Biochemist: The target is MabA, a 3-oxoacyl-[acyl-carrier-protein] reductase from Actinomycetes.

Target sequence: MNSGSARPLEGRVALVTGASRGIGAAIAKRFACEGAVVALGARSLDHPAQGVVPGTLRETVADIEAAGGHAVPYRLDLTSPESRAAVLDCVVADLGPVDILVNNAATAVFMPFTEITEKRLRLVTTVNYLAPFDLCQRVIPTMRARGGGWVLNISSYAGDIPTTPPPDPTYHFQTAYGSAKSALNRLTEALASEFYADSIVANTLAPVKAVLTEGVKVTLTEETLSDTSILEPVEAMAEAALALCTSDRDGLNGGMYKSLTLLEQLGRTIRTLDGKTLLEVS

Starting minibinder: GKYEKMVKLQQAFVAEHRKLSDKSDDAPESDEDKRNDTLDQIELKPEHFDVLNALIKLGDLKKAKTQLEEIAKSQGSDDLAEALKKIN

Structural biologist: The structures and outcomes here are computed predictions, plausible but unconfirmed by measurement.

Biochemist: What does mutating binder Tyr3 to Leu, in helix 1, do?

Structural biologist: Computed binding is essentially unchanged, so the starting design remains the reference, our best so far. Tyrosine rests against target Pro169, while leucine only grazes it, suggesting that the ring is dispensable.

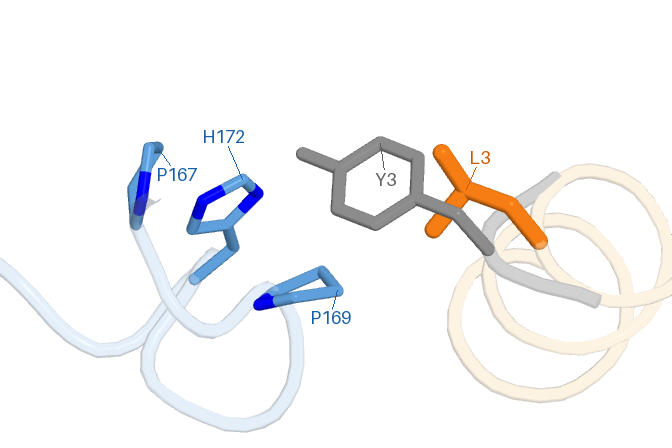
Tyr3 to Leu, with the old side chain gray, the new one orange, and target Pro167, Pro169 and His172 blue. Throughout, dashed lines are the polar contacts of just the one model drawn; the description keeps to bonds found in a majority of the models.

Biochemist: And Gln41 to Ser in helix 2, with Ile71 to Glu in helix 3?

Structural biologist: That variant ranks lower and is dropped. Gln41 only brushes target Ala49 and Gln50, as Ile71 does target Thr219. The variant cannot be placed reliably on the target, so its contacts offer no explanation.

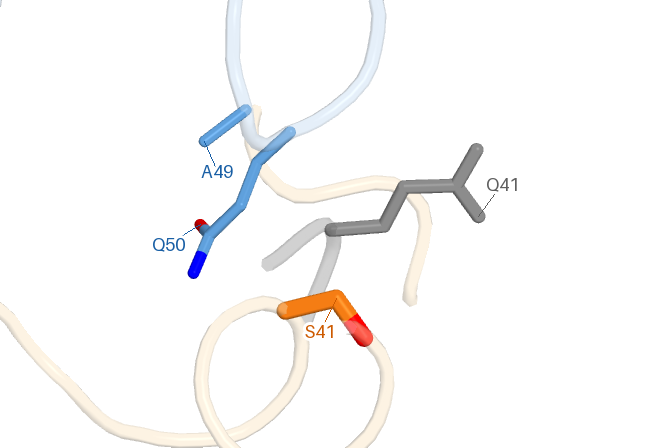
Gln41 to Ser, beside target Ala49 and Gln50.

Biochemist: What about Pro46 to Thr, in helix 2?

Structural biologist: It comes out far ahead in the prediction and becomes the reference. Threonine keeps proline's contact with target Phe110 and adds Ala108. Binder Leu39, Asp40 and Glu43 gain contacts with target Arg43, Val53 and Arg21, respectively, although binder Phe13 and Asp50 lose theirs. Proline lacks the backbone hydrogen needed for helical hydrogen bonding, so replacing it may let the helix settle better.

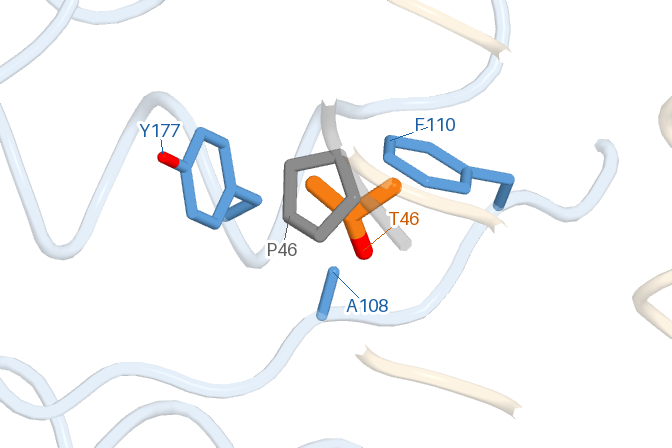
Pro46 to Thr, with target Ala108, Phe110 and Tyr177.

Biochemist: How does nearby His48 to Leu fare?

Structural biologist: The variant is predicted to bind more tightly and is carried forward. Both side chains lie against target Val216 and Thr219, and leucine gives up a hydrogen bond to the latter. A nonpolar, helix-favoring residue probably suits this patch better.

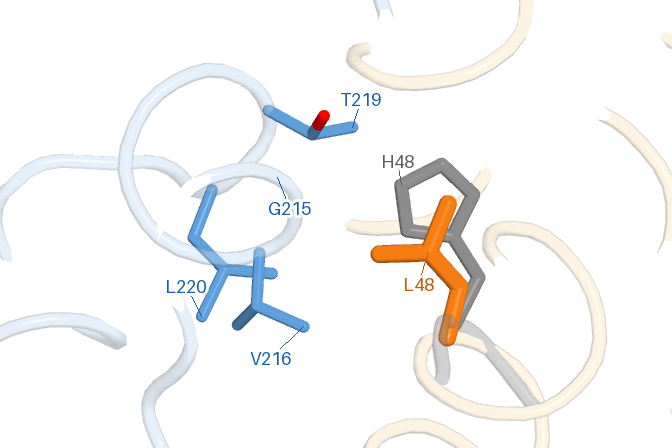
His48 to Leu, with target Val216, Thr219 and Leu220.

Biochemist: What happens with Ser21 to Trp and Ser24 to Leu, in helix 1?

Structural biologist: Computed binding goes up, and both join the reference. Ser21 touches only target Arg120, whereas tryptophan also covers Ala108, Val109, Met111, Leu123 and Val124 and hydrogen-bonds to the Ala108 backbone. Leu24 loses serine's hydrogen bond to target Arg120 and hardly reaches Leu123. Filling this largely hydrophobic surface plausibly helps, but neither mutation is assessed alone.

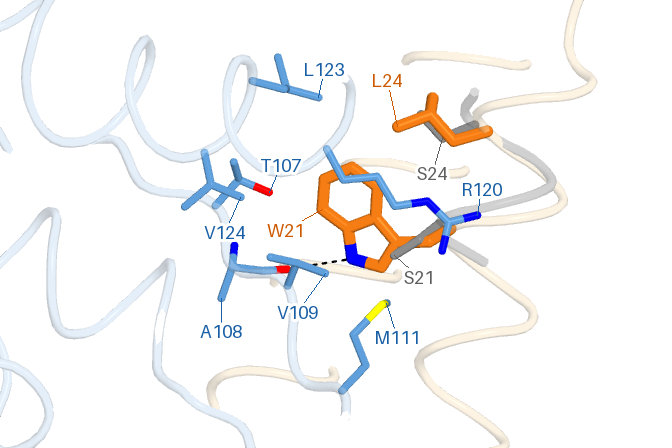
Ser21 to Trp and Ser24 to Leu, with target Ala108, Val109, Met111, Arg120, Leu123 and Val124.

Biochemist: And Lys63 to Ser, in helix 3?

Structural biologist: It is predicted to be tolerated, leaving the reference as it is. Lysine forms a salt bridge with target Asp227 and leans on Glu223; serine merely skims Glu223. That bridge apparently contributes little.

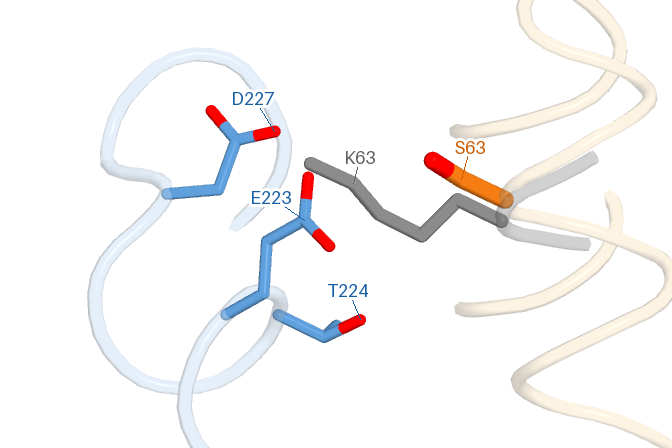
Lys63 to Ser, near target Glu223, Thr224 and Asp227.

Biochemist: What about Gln67 to Arg, one turn along?

Structural biologist: It ranks about level and is not kept. Glutamine hydrogen-bonds to target Thr219, Thr221 and Thr224, while arginine retains only Thr224 as a partner. Binder Leu48 and Ile71 pick up contact with target Leu220, perhaps compensating.

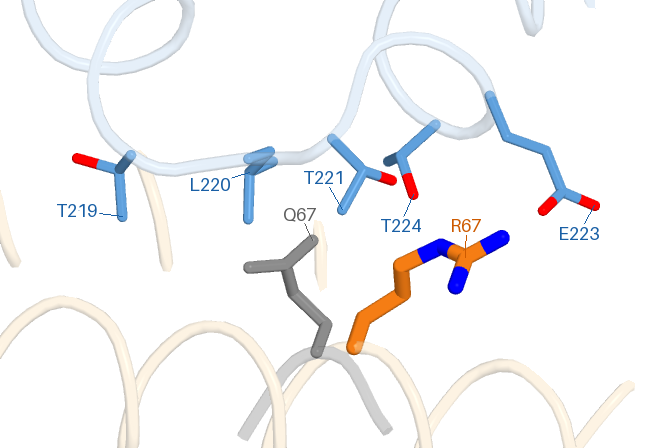
Gln67 to Arg, with target Thr219, Leu220, Thr221 and Thr224.

Biochemist: How does Asp37 to Glu, in helix 2, compare?

Structural biologist: Computed binding holds steady, and Asp37 stays. The longer acid still meets target Pro48 and also reaches Gln50 in the same loop, without evident benefit.

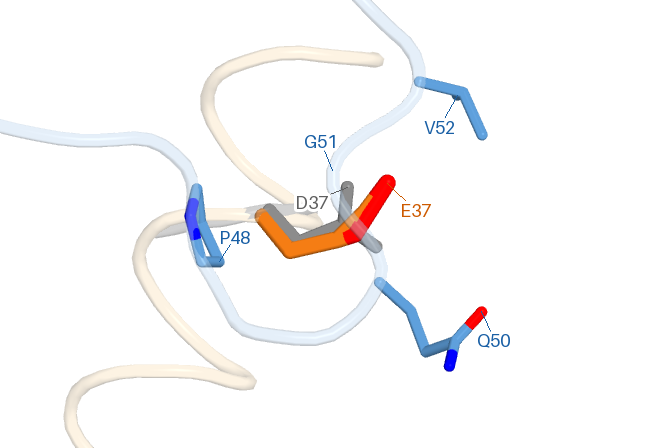
Asp37 to Glu, beside target Pro48, Gln50, Gly51 and Val52.

Biochemist: And Val14 to Met in helix 1, with Glu70 to Phe in helix 3?

Structural biologist: The pair comes out even in the prediction, so neither is adopted. Methionine adds target Pro112 to valine's contacts with Phe110, Met111 and Phe173. Phenylalanine adds target Thr219 and Leu220 to glutamate's contact with Thr221. Contacts lost at binder Asn36 and Asp50 may offset the extra packing.

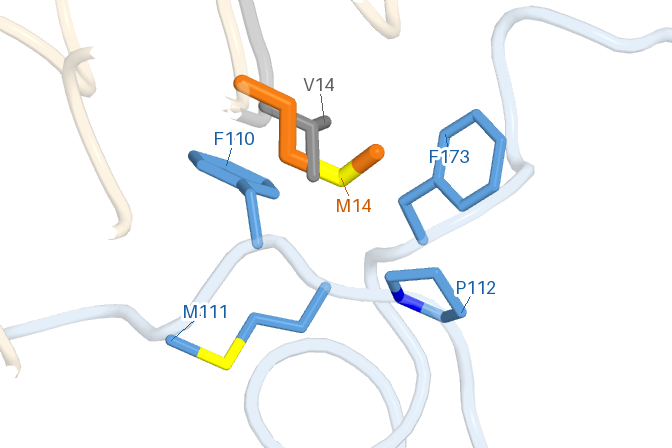
Val14 to Met, with target Phe110, Met111, Pro112 and Phe173.

Biochemist: What do Ile42 to Tyr and Phe49 to Ser do in helix 2?

Structural biologist: Together they are predicted to be severely damaging, and the reference stands. Either residue at 42 only grazes target Thr107 and Ala108. Phe49, however, nestles against target Phe110 and Gln174, while serine scarcely reaches Phe110. Binder His17 also loses its hold on target Ala108 through Phe110. Losing the aromatic packing is the likelier cause, though the pair does not isolate it.

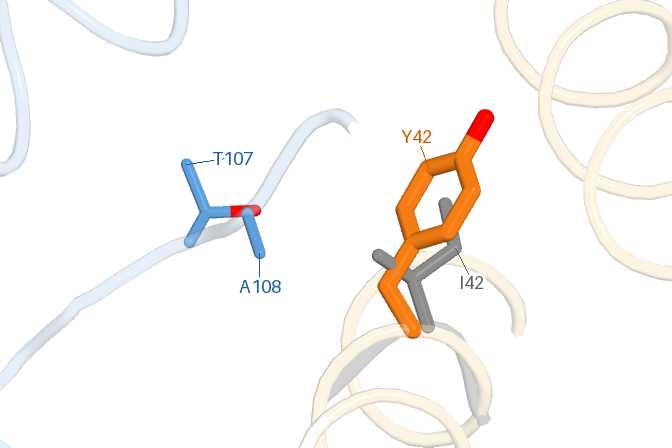
Ile42 to Tyr, beside target Thr107 and Ala108.

Biochemist: How about Asp25 to Glu in helix 1, with Asn36 to Asp in helix 2?

Structural biologist: The ranking hardly moves, and neither is retained. Both acids at 25 pair with target Arg120. At 36, a salt bridge to target Arg43 replaces a hydrogen bond and packing with it, seemingly an even trade.

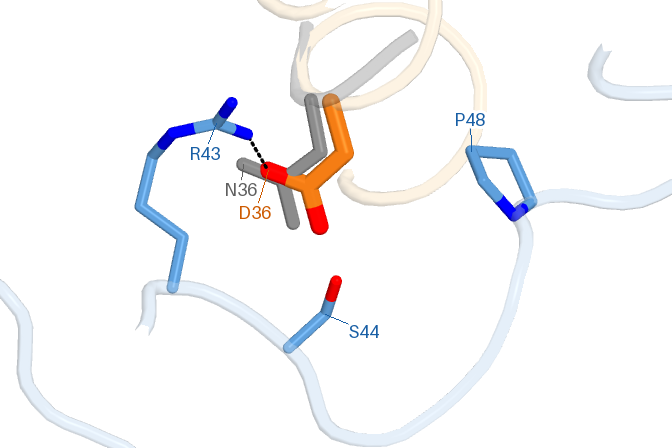
Asn36 to Asp, with target Arg43, Ser44 and Pro48.

Biochemist: And binder Glu43 to Asp in helix 2, with Thr66 to Lys in helix 3?

Structural biologist: Predicted binding is similar, so the reference stays. The shorter acid keeps the salt bridge to target Arg43 and adds a hydrogen bond to Thr107. Lys66 pairs with target Glu223, where threonine has no stable partner, but binder Asn36 loses its hydrogen bond to target Arg43. Exposed charge pairs often gain little because water competes for them.

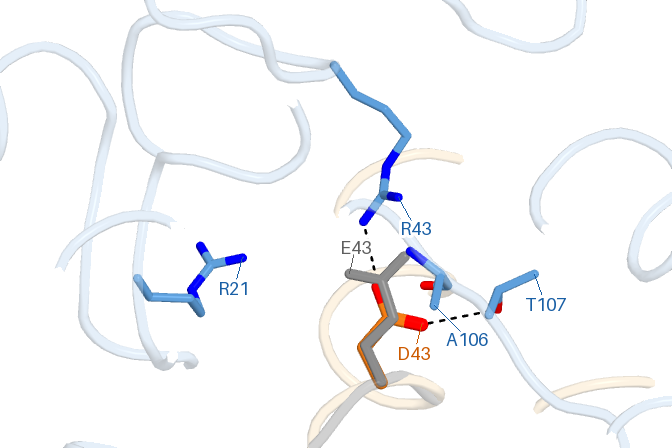
Glu43 to Asp, with target Arg21, Arg43 and Thr107.

Biochemist: What does Asn36 to Asp do alone?

Structural biologist: It is predicted to be neutral and is left out. Asp36 again swaps asparagine's hydrogen bond for a salt bridge to target Arg43, while binder Glu43 loses its own bridge there. The acids may compete for that arginine.

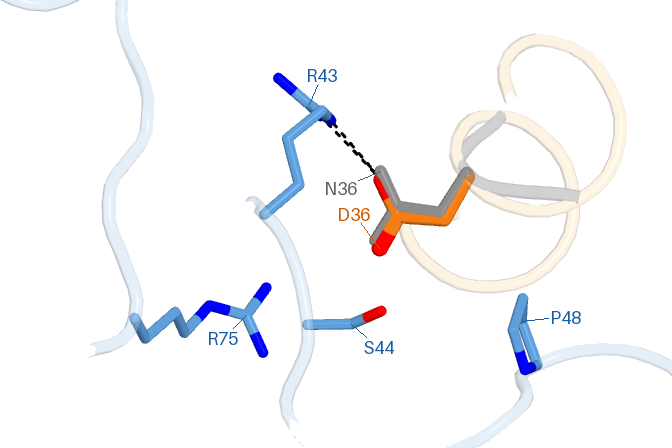
Asn36 to Asp, near target Arg43, Ser44, Pro48 and Arg75.

Biochemist: What about Asp25 to Tyr, with Asp50 to Val in helix 2?

Structural biologist: This variant is predicted to bind more weakly and is set aside. Tyr25 lies against target Lys119 and Arg120 but forfeits the Arg120 salt bridge. Val50 keeps aspartate's contact with target Ala210 and adds Tyr157. Removing an acid beside basic residues could explain the decline, but either mutation may be responsible.

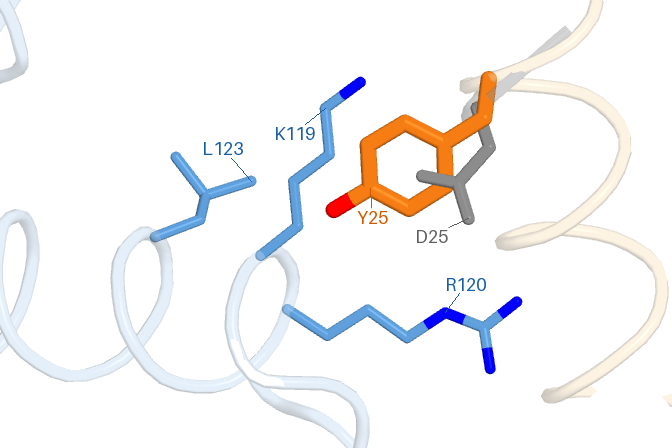
Asp25 to Tyr, with target Lys119, Arg120 and Leu123.

Biochemist: And Asp33 to Val with Lys57 to His, at opposite ends of helix 2?

Structural biologist: They rank alongside the reference without replacing it. Valine still touches target Pro48 but loses a hydrogen bond to the Ala49 backbone. Histidine turns lysine's salt bridge with target Asp168 into a hydrogen bond, which may suffice.

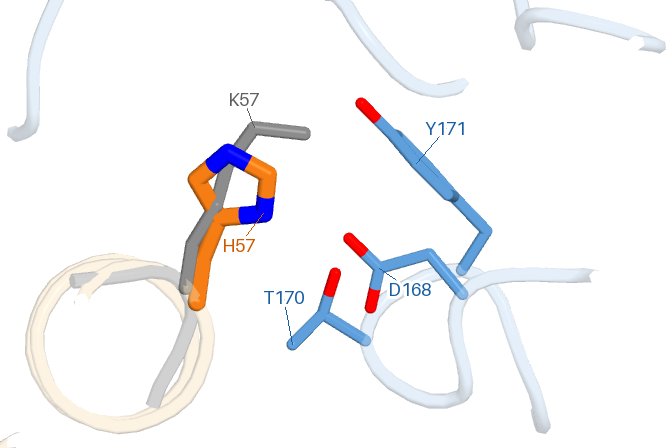
Lys57 to His, with target Asp168, Thr170 and Tyr171.

Biochemist: How do Asn36 to Trp and Leu58 to Ser fare, in that same helix?

Structural biologist: Computed binding is about the same, and neither carries forward. Tryptophan gives up the hydrogen bond to target Arg43 and spreads over Arg43, Ser44, Arg75 and Asp77. Serine loses most of leucine's contact with target Ile230. The effects could cancel, or both could be small.

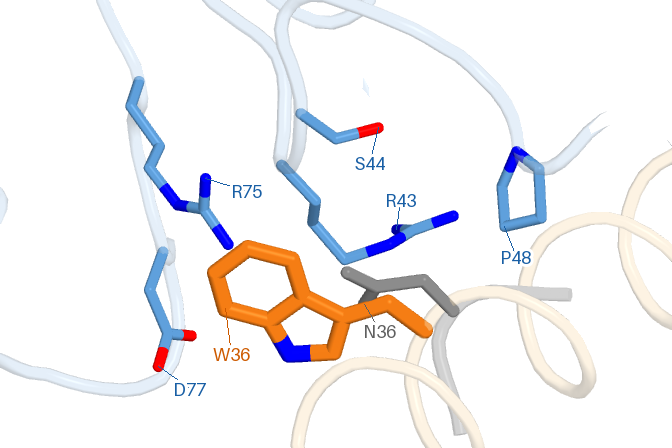
Asn36 to Trp, with target Arg43, Ser44, Arg75 and Asp77.

Biochemist: What about Lys45 to Tyr in helix 2, with Gln67 to Val in helix 3?

Structural biologist: The variant ranks higher and becomes the reference. Lys45 has no lasting contact, and tyrosine just brushes target Phe110. Valine sheds glutamine's hydrogen bonds and only skims target Leu220 and Thr224. Those contacts do not explain the gain. It may be indirect, since binder Asn36 now engages target Ser44 and Pro48, and binder Leu48 reaches target Leu220.

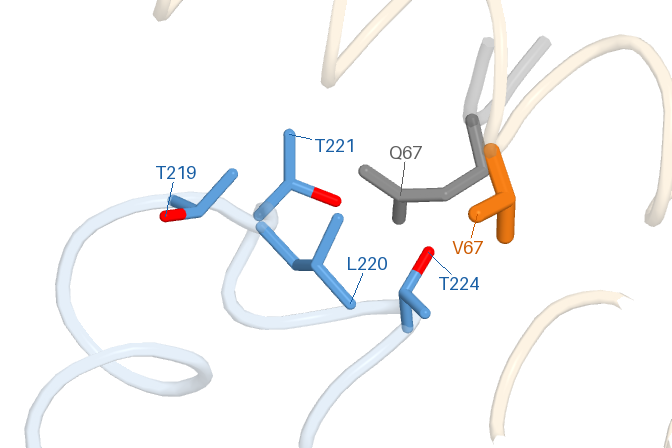
Gln67 to Val, with target Thr219, Leu220, Thr221 and Thr224.

Biochemist: Which design is best overall?

Structural biologist: That variant, which comes out far ahead of the start in the prediction. It carries Ser21 to Trp, Ser24 to Leu, Lys45 to Tyr, Pro46 to Thr, His48 to Leu and Gln67 to Val, and its interface is modelled with confidence.

Final sequence: GKYEKMVKLQQAFVAEHRKLWDKLDDAPESDEDKRNDTLDQIELYTELFDVLNALIKLGDLKKAKTVLEEIAKSQGSDDLAEALKKIN

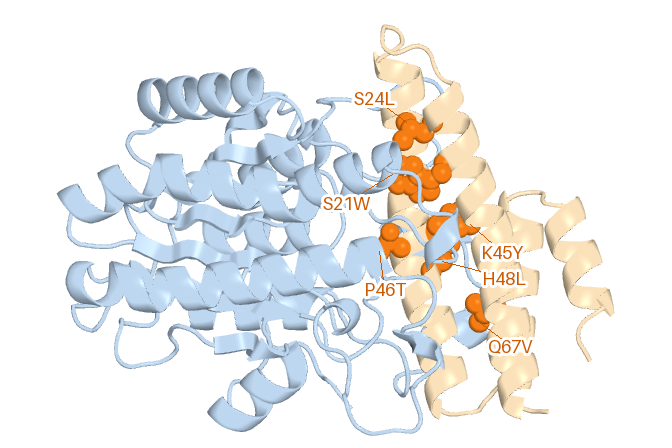
The whole final complex, with the target pale blue, the binder pale orange and side chains that differ from the start as orange spheres.

Biochemist: So what does this target want from a binder?

Structural biologist: The predictions favor close packing around target Ala108 to Met111. On the binder, that means threonine rather than proline at 46, an aromatic at 49, a hydrophobic residue at 14, His17 bonding to the target backbone, and tryptophan at 21, assessed together with Leu24. They also favor nonpolar Leu48 against target Val216, Thr219 and Leu220, and Tyr45 combined with Val67.

Around this core, binder acids at 22 and 25 meet target Arg120, and those at 40 and 43 meet target Arg43. Extra salt bridges or bulk at the edges bring little predicted gain. The predictions argue against proline at 46 and against three binder combinations: Tyr42 with Ser49, Tyr25 with Val50, and Ser41 with Glu71.